Scientist: A tryptophan sits among the hydrophobic strand residues at this site on UPF0248 protein AF_0420, from Archaeoglobi.

The target's sequence is MDKFRWHPEFDFSKVRIRYIDRPKGYSEVSGDDIKEIGHMFIYLYSGAAIPHHRIVEIRYGEEVVWRRP

The starting minibinder, of 92 residues, is SEVARVRREAFKIFKAALKIIKEAAKAPTQDQLNEVKRLKKQAQSYLKQARKLLKKAPSKKMFAATKKLIKFIKIVLIFLNLQIDDYTERLQ

Co-folded model of the target and the binder:
């Protein structure tokens, strides 16, 4: 199937970021959970901060657009 | 509008970066790393433009749309930086 369907308007709410959260595993947030993005951290409305280097996967909808090798 | 134009240009950068990932699936080349760095510079320029548009936003609706655009461009920059780090390490 076509992986990268062109959208006339990008939908930020379809962004998914998966990251290493604690020693036990992974967590995931959507674009709508993001309050602000700094140069080293993603800041969430929950008050949590995700270091950029902890990101293991970025998706748009169901399409994986980046995964840590 | 300017916000819409900047959004389209940022999406083009995102798509270009994804195309390079597919082409470099087995091994990146130095030319591909250089191109990702160029895309990063372009995305940084559009981020500056989006920040100026945020300051000039004429309505709450436009302010919110511009804030979303800035978040998107910053996600693109995270993606490009991760790609640069990966390619730099593999090309050493």
């Amino acid at each position: 199937m076509d992986k990268f369907r062109w959208h006339p308007e990008f939908d930020f709410s379809k962004v998914r970021i998966r990251y290493i959260d604690r020693p036990k595993g992974y967590s995931e947030v959507s674009g709508d959970d993001i309050k602000e993005i700094g140069h080293m951290f993603i800041y969430l409305y929950s008050g949590a901060a995700i270091p950029h280097h902890r990101i293991v996967e970025i998706r748009y909808g169901e399409e994986v657009v980046w995964r840590r090798p | 509008s300017e916000v819409a134009r900047v959004r389209r240009e940022a999406f083009k950068i995102f798509k270009a970066a994804l195309k390079i990932i597919k082409e470099a699936a087995k091994a990146p080349t130095q030319d591909q790393l250089n191109e990702v760095k160029r895309l990063k510079k372009q995305a940084q320029s559009y981020l500056k433009q989006a920040r100026k548009l945020l300051k000039k936003a004429p309505s709450k609706k436009m302010f919110a749309a511009t804030k979303k655009l800035i978040k998107f461009i910053k996600i693109v920059l995270i993606f490009l930086n991760l790609q640069i780090d990966d390619y730099t390490e593999r090309l050493q």

How do they meet?

Colleague: The structures here are computed, so every effect on binding is a prediction, not a measurement. Binder helices 1 and 3 cover the target's loop residues Phe10 and Phe12 and strand residues including Ile37, Val65 and Trp66. Each step edits the best binder so far, the template.

Scientist: Does F11Y make the binder stick better?

Colleague: No, predicted binding stays roughly where it was, and the template stands. Phe11, on binder helix 1, rests against the target's Phe10, and tyrosine does likewise. The added hydroxyl seems to matter little.

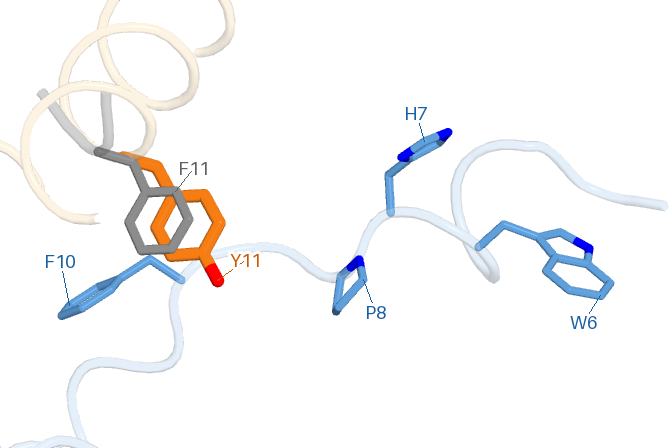
F11Y, with the old side chain gray, the new one orange, and target residues including Trp6 and Phe10 blue. Dashes in these pictures mark polar contacts in a single prediction; the description keeps to bonds found in a majority of the models.

Scientist: Is K15W affinity-enhancing, affinity-reducing or neutral?

Colleague: Neutral in the prediction, so it is not kept. Lys15, on binder helix 1, has no lasting target contact, and tryptophan only grazes the target's His7 and Tyr60, probably burying little of its ring.

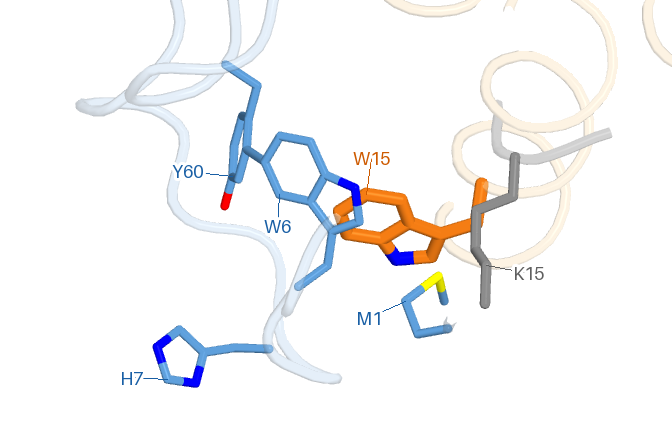
K15W beside target Trp6, His7 and Tyr60.

Scientist: Does binding survive I75V intact?

Colleague: Yes, it is modelled as intact, though the template keeps isoleucine. Ile75, on binder helix 3, touches the target's Phe12 and Ile37. The shorter valine retains only Phe12, while binder Leu18 picks up target Glu63.

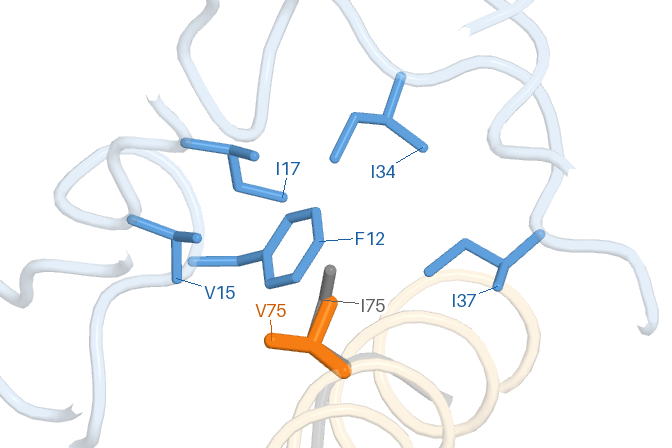
I75V with target Phe12, Ile34 and Ile37.

Scientist: Can the L82T variant out-bind the template?

Colleague: No, it is predicted to fall short and is dropped. Leu82, on binder helix 3, lies against the target's Ile55 and Trp66. Threonine is smaller, polar and branched at the beta carbon, but the variant cannot be placed reliably, so contacts offer no explanation.

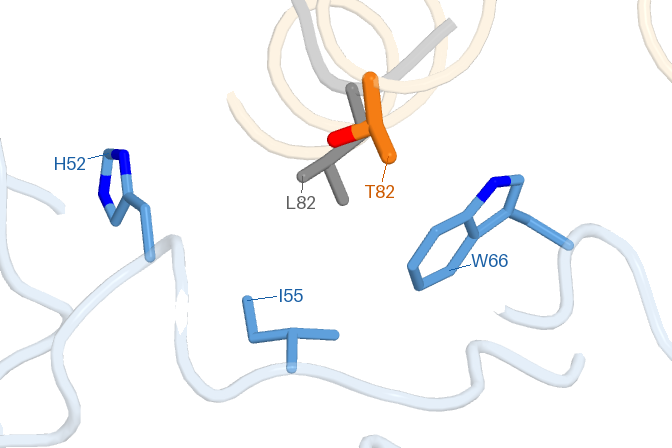
L82T with target His52, Ile55 and Trp66.

Scientist: Does L18A improve binding?

Colleague: Yes, predicted binding rises greatly, and this becomes the template. On binder helix 1, alanine touches the target's Val65 just as leucine does. Binder Arg7, Phe11 and Phe14 now reach target Phe10, Tyr60 and Ile58, respectively, suggesting that less bulk lets the helix settle closer.

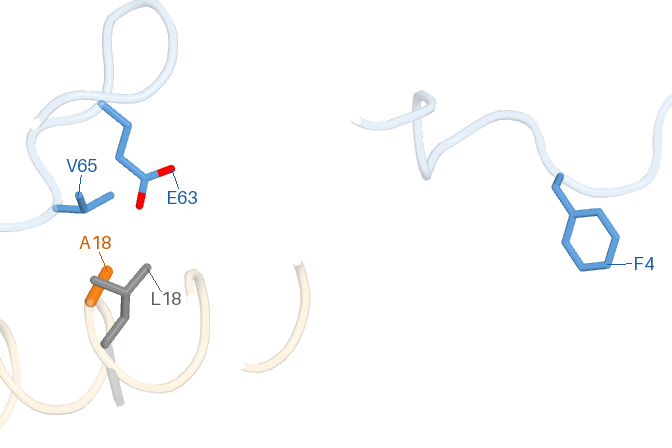
L18A near target Glu63 and Val65.

Scientist: Does L82S give a firmer hold on the target?

Colleague: No, computed binding is about the same, and leucine stays. Serine keeps leucine's contact with the target's Trp66. Elsewhere, binder Lys15 gains a salt bridge to target Glu63 and binder Ile75 meets target Ile17, perhaps offsetting the smaller hydrophobic surface.

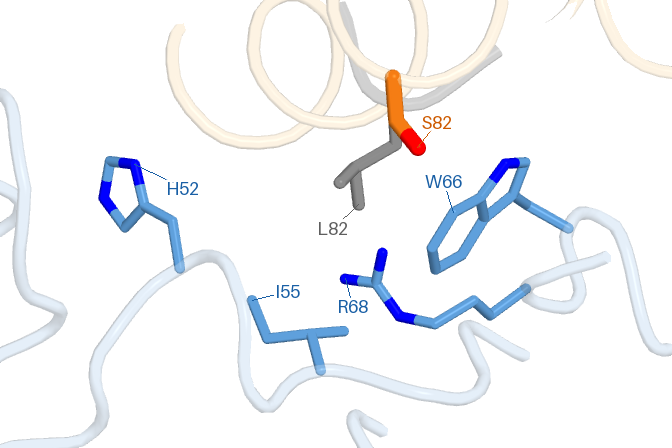
L82S beside target Ile55 and Trp66.

Scientist: How would you classify K68M, F72W and L82V together?

Colleague: As strongly affinity-reducing in the prediction, so none is kept. In the template, these helix 3 residues all touch the target: Lys68 meets its Phe12, Phe72 its Phe10, Phe12 and Val15, and Leu82 its Trp66. The variant has no dependable bound arrangement, and no single edit can be blamed.

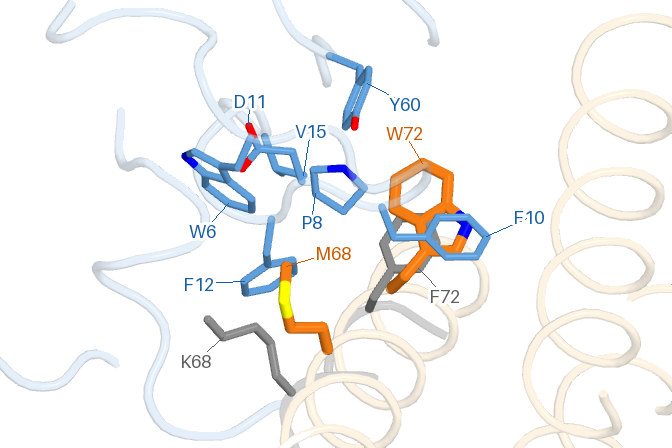
F72W and K68M with target Phe10, Phe12 and Val15.

Scientist: Does binding hold up under I78L, F79R and D86Y?

Colleague: Yes, it is expected to stay level, leaving the template unchanged. On binder helix 3, Leu78 keeps the target's Ile42 and His52 and adds Ile55. Binder Phe79 lies on target Val65 and Trp66, whereas arginine lies along Ile58 and Trp66 and hydrogen-bonds to the Val65 backbone. Binder Tyr86 touches target Pro69, as aspartate does. Binder Lys74 loses its hydrogen bond to the target's Ile37 backbone, so gains and losses may cancel.

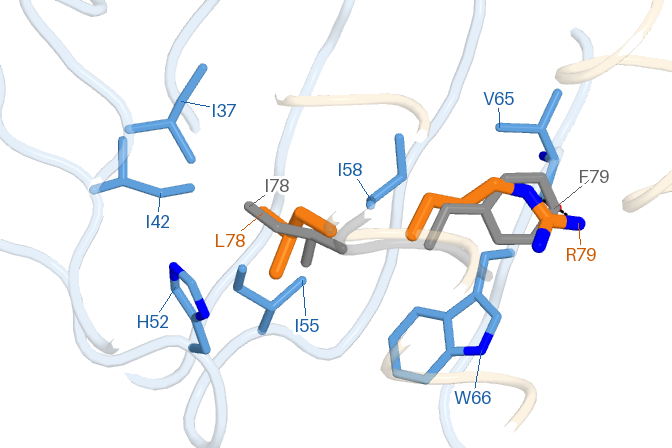
I78L and F79R with target Ile42, His52, Val65 and Trp66.

Scientist: Can L82I beat the template?

Colleague: No, its predicted binding falls far short, and leucine stays. Both isomers touch the target's Trp66, but binder Phe14 leaves target Tyr60, binder Lys22 loses its salt bridge to target Glu63, and binder Lys74 loses its backbone hydrogen bond. Since serine is tolerated and threonine is not, beta-branching may be the trouble, crowding the helix and shifting its fit.

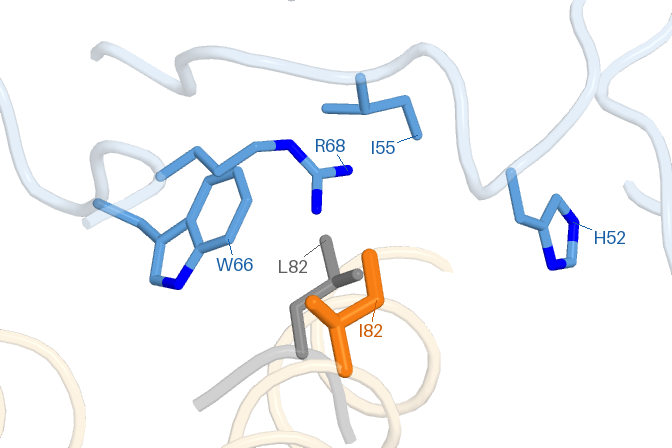
L82I near target His52, Ile55 and Trp66.

Scientist: Does F72M make it bind better?

Colleague: Yes, modelled binding goes up sharply, making this the template. Methionine keeps the target's Phe10 and Phe12 but gives up Val15. Binder Phe14 trades target Ile58 for Phe10, binder Val76 also reaches Phe10, and binder Phe11 meets target Glu9. A flexible chain plausibly fits this aromatic loop better than a rigid ring.

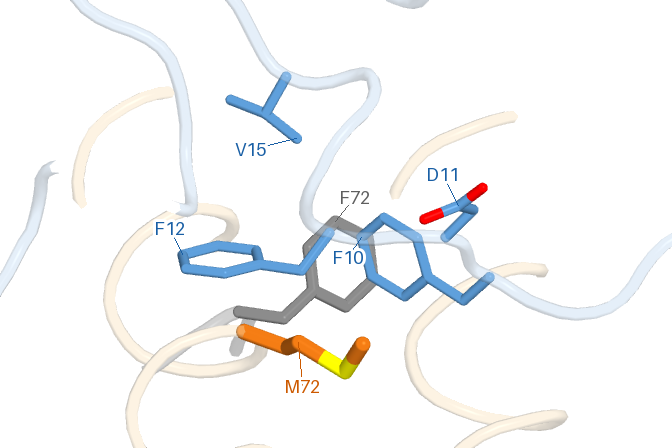
F72M with target Phe10, Phe12 and Val15.

Scientist: Do F14S, M72Y and L82I help the binder stick?

Colleague: No, predicted binding is far worse, and all are dropped. Binder Phe14 spans the target's Phe10, Tyr60 and Val65, while serine merely brushes Val65. Binder Tyr72 keeps methionine's partners, and Ile82 keeps target Trp66 but loses Ile55. Removing the ring at 14 looks costly, but L82I alone is harmful on the earlier template, so the blame cannot be divided.

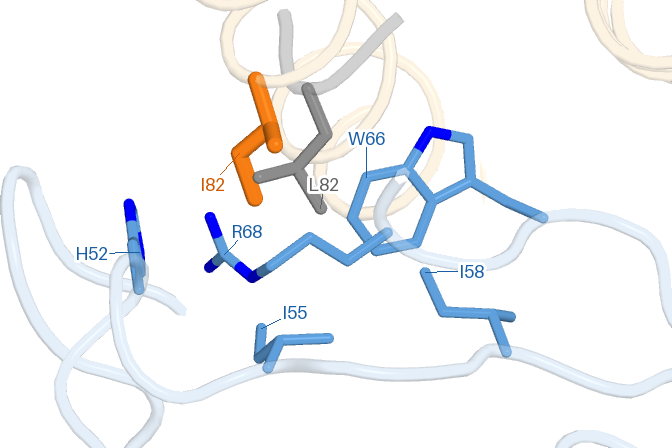
L82I with target Ile55, Ile58 and Trp66.

Scientist: Which class does F11W fall into?

Colleague: Affinity-reducing, by prediction, so phenylalanine stays. Tryptophan retains the target's Glu9, Phe10 and Tyr60 and adds a hydrogen bond to its His7 backbone. However, binder Arg7 and Val76 both come off target Phe10, so the larger ring may displace its neighbours.

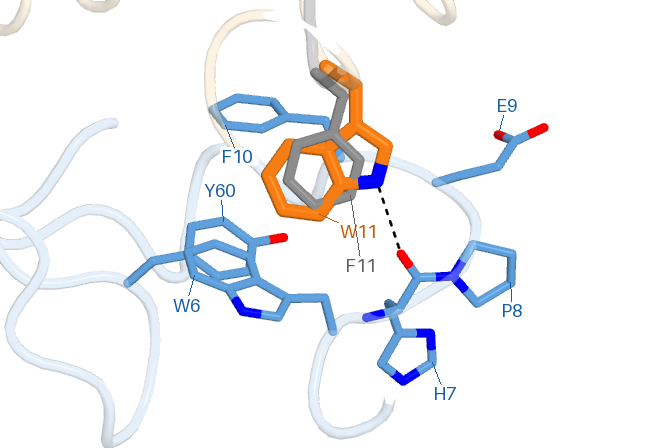
F11W with target His7, Glu9, Phe10 and Tyr60.

Scientist: Does binding come through R7I intact?

Colleague: No, it is predicted to weaken, and arginine stays. Arg7, on binder helix 1, forms a salt bridge with the target's Glu9 and leans on its Phe10. Isoleucine only skims Phe10, apparently lacking the reach and charge this loop favors.

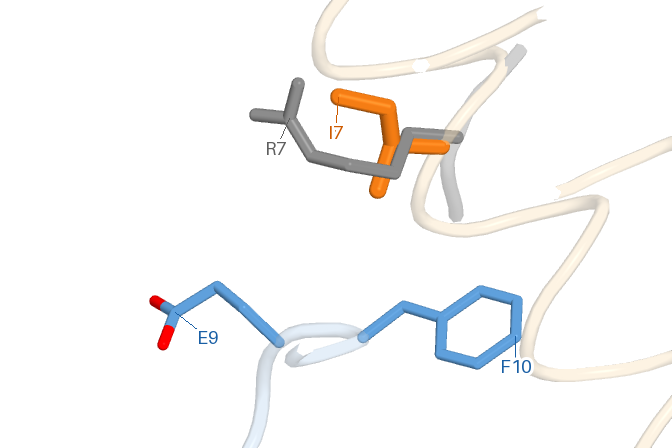
R7I beside target Glu9 and Phe10.

Scientist: Can the F11M variant out-bind the template?

Colleague: No, it falls far short in the prediction and is set aside. Methionine keeps the target's Phe10 and Tyr60 and exchanges Glu9 for Trp6, while binder Val76 loses target Phe10. A flat ring may suit these aromatic partners better than a flexible chain.

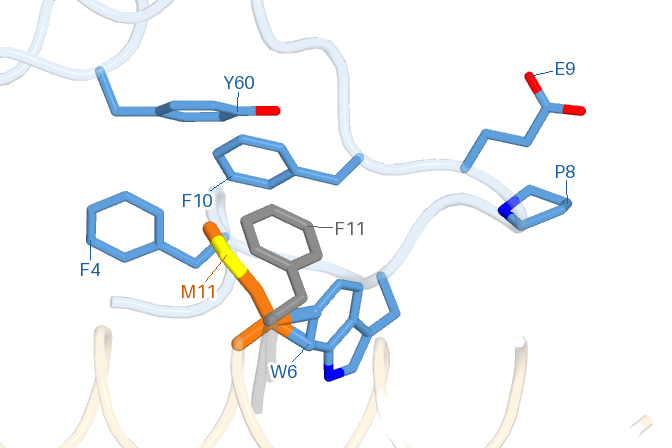
F11M with target Trp6, Phe10 and Tyr60.

Scientist: Is binding better with K71N, V76F and D86P?

Colleague: No, computed binding is much worse, and the template stands. Binder Asn71 keeps the target's Phe12 but lacks lysine's hydrogen bond to its Ile34 backbone. Binder position 76 moves from target Phe10 to Trp6, and Pro86 loses target Pro69. Proline can disrupt a helix, but the whole binder sits differently and no edit is isolated.

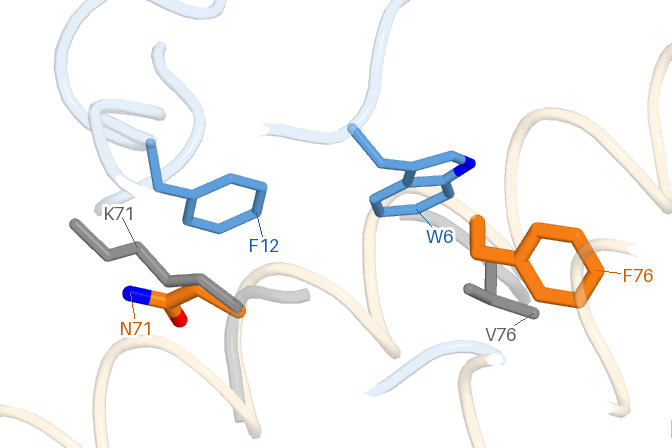
K71N and V76F near target Trp6 and Phe12, with the old binder laid onto the new pose.

Scientist: Does F11L tighten the binder's grip?

Colleague: No, it makes predicted binding far worse and is not kept. Leucine holds the target's Phe10 and Tyr60 but loses Glu9. That modest change hardly explains the drop, though alongside methionine it suggests that hydrophobicity without a ring is insufficient here.

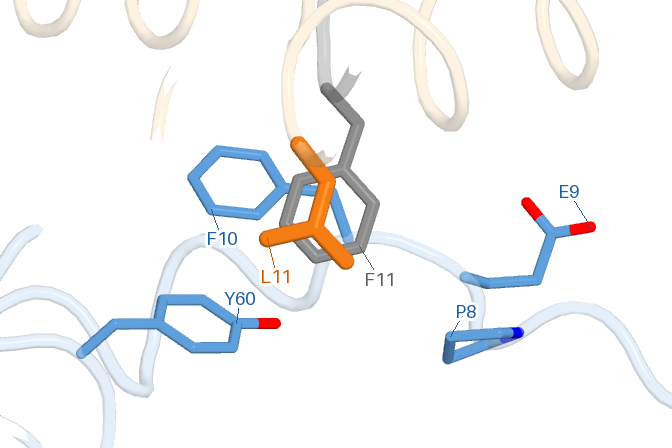
F11L with target Glu9, Phe10 and Tyr60.

Scientist: Is A18W enhancing, reducing or neutral?

Colleague: Strongly affinity-reducing, as modelled, so alanine stays. Alanine touches only the target's Val65, and tryptophan adds Trp6 and Glu63. Yet binder Lys22 loses its salt bridge, and binder Arg7 and Val76 leave target Phe10. As with leucine, bulk here probably props the helix away.

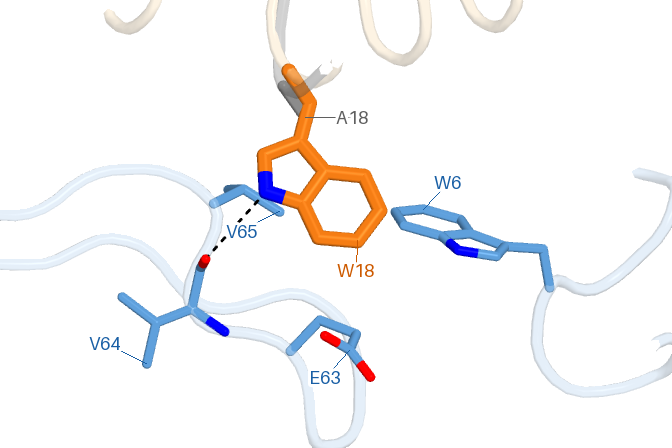
A18W near target Trp6, Glu63 and Val65.

Scientist: Does binding survive F11Y, F79I and Q83E?

Colleague: Yes, predicted binding is about level, and the template is unchanged. Binder Tyr11 keeps the target's Glu9 and Phe10 and swaps Tyr60 for Phe4. Binder position 79 moves from target Val65 and Trp66 to Ile58, and Glu83, also on binder helix 3, grazes Trp66 as glutamine does. The packing seems rearranged without net benefit.

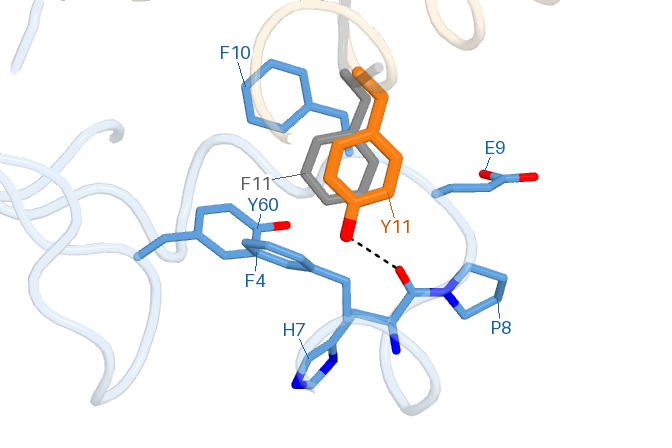
F11Y with target Phe4, Glu9 and Phe10.

Scientist: Can I21T, I78L and F79I together out-bind the template?

Colleague: Yes, they are predicted to, and all are carried forward. On binder helix 1, Ile21 touches the target's Trp66, whereas threonine rests on Val65 and hydrogen-bonds to its backbone. Binder Leu78 adds target Ile55 and Ile58 to Ile42 and His52, and binder Ile79 again shifts to Ile58. A satisfied strand backbone and broader packing may outweigh losses such as binder Lys74's hydrogen bond, but the credit belongs to the set.

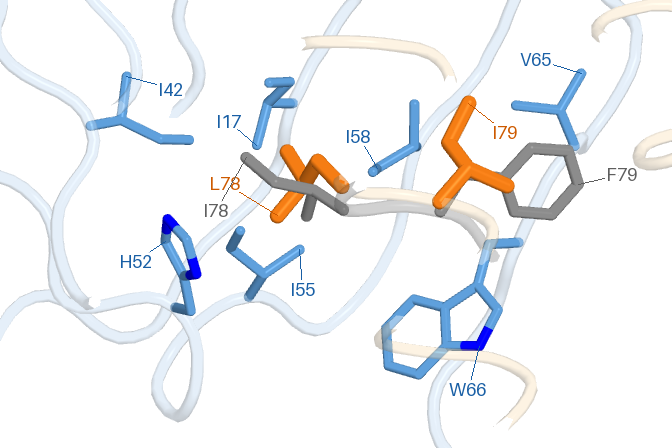
I78L and F79I with target Ile42, His52, Ile55 and Ile58.

Scientist: Which design is best overall?

Colleague: The one carrying L18A, I21T, F72M, I78L and F79I, predicted to bind far better than the start, with a confidently modelled interface.

Its sequence is SEVARVRREAFKIFKAAAKITKEAAKAPTQDQLNEVKRLKKQAQSYLKQARKLLKKAPSKKMFAATKKLIKMIKIVLLILNLQIDDYTERLQ

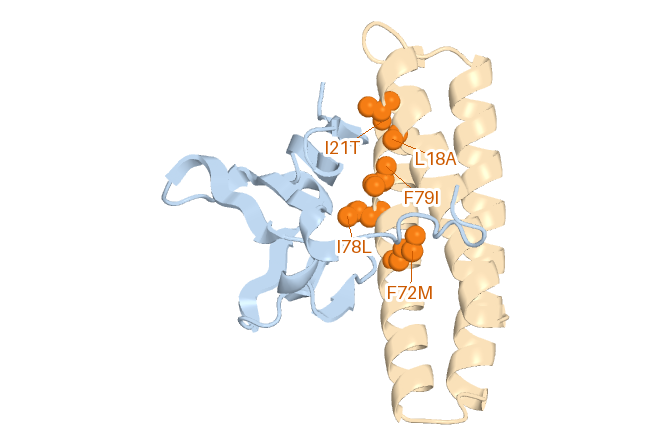
The final complex, with the target pale blue, the binder pale orange, and side chains that differ from the start as orange spheres.

Scientist: What does this target want from a binder?

Colleague: Around the target's Glu9, Phe10 and Phe12, the predictions favor arginine at binder position 7, phenylalanine or tyrosine at 11, and flexible methionine at 72. Against its Val65 they favor small alanine at 18, with binder Phe14 bridging loop and strand. Binder Thr21, Leu78 and Ile79 are favored as a group, pairing a backbone hydrogen bond with aliphatic packing, and Leu82 suits the target's Ile55 and Trp66. In the best design, binder Lys22 and Lys74 pair with target Glu63 and Glu36, while binder Lys71 bonds to the target's backbone.

The predictions argue against bulk at binder position 18, beta-branching at 82, isoleucine at 7, and tryptophan or a non-aromatic chain at 11. They favor side chains that let both helices stay seated, since a larger residue can gain contacts of its own while its neighbours lose theirs.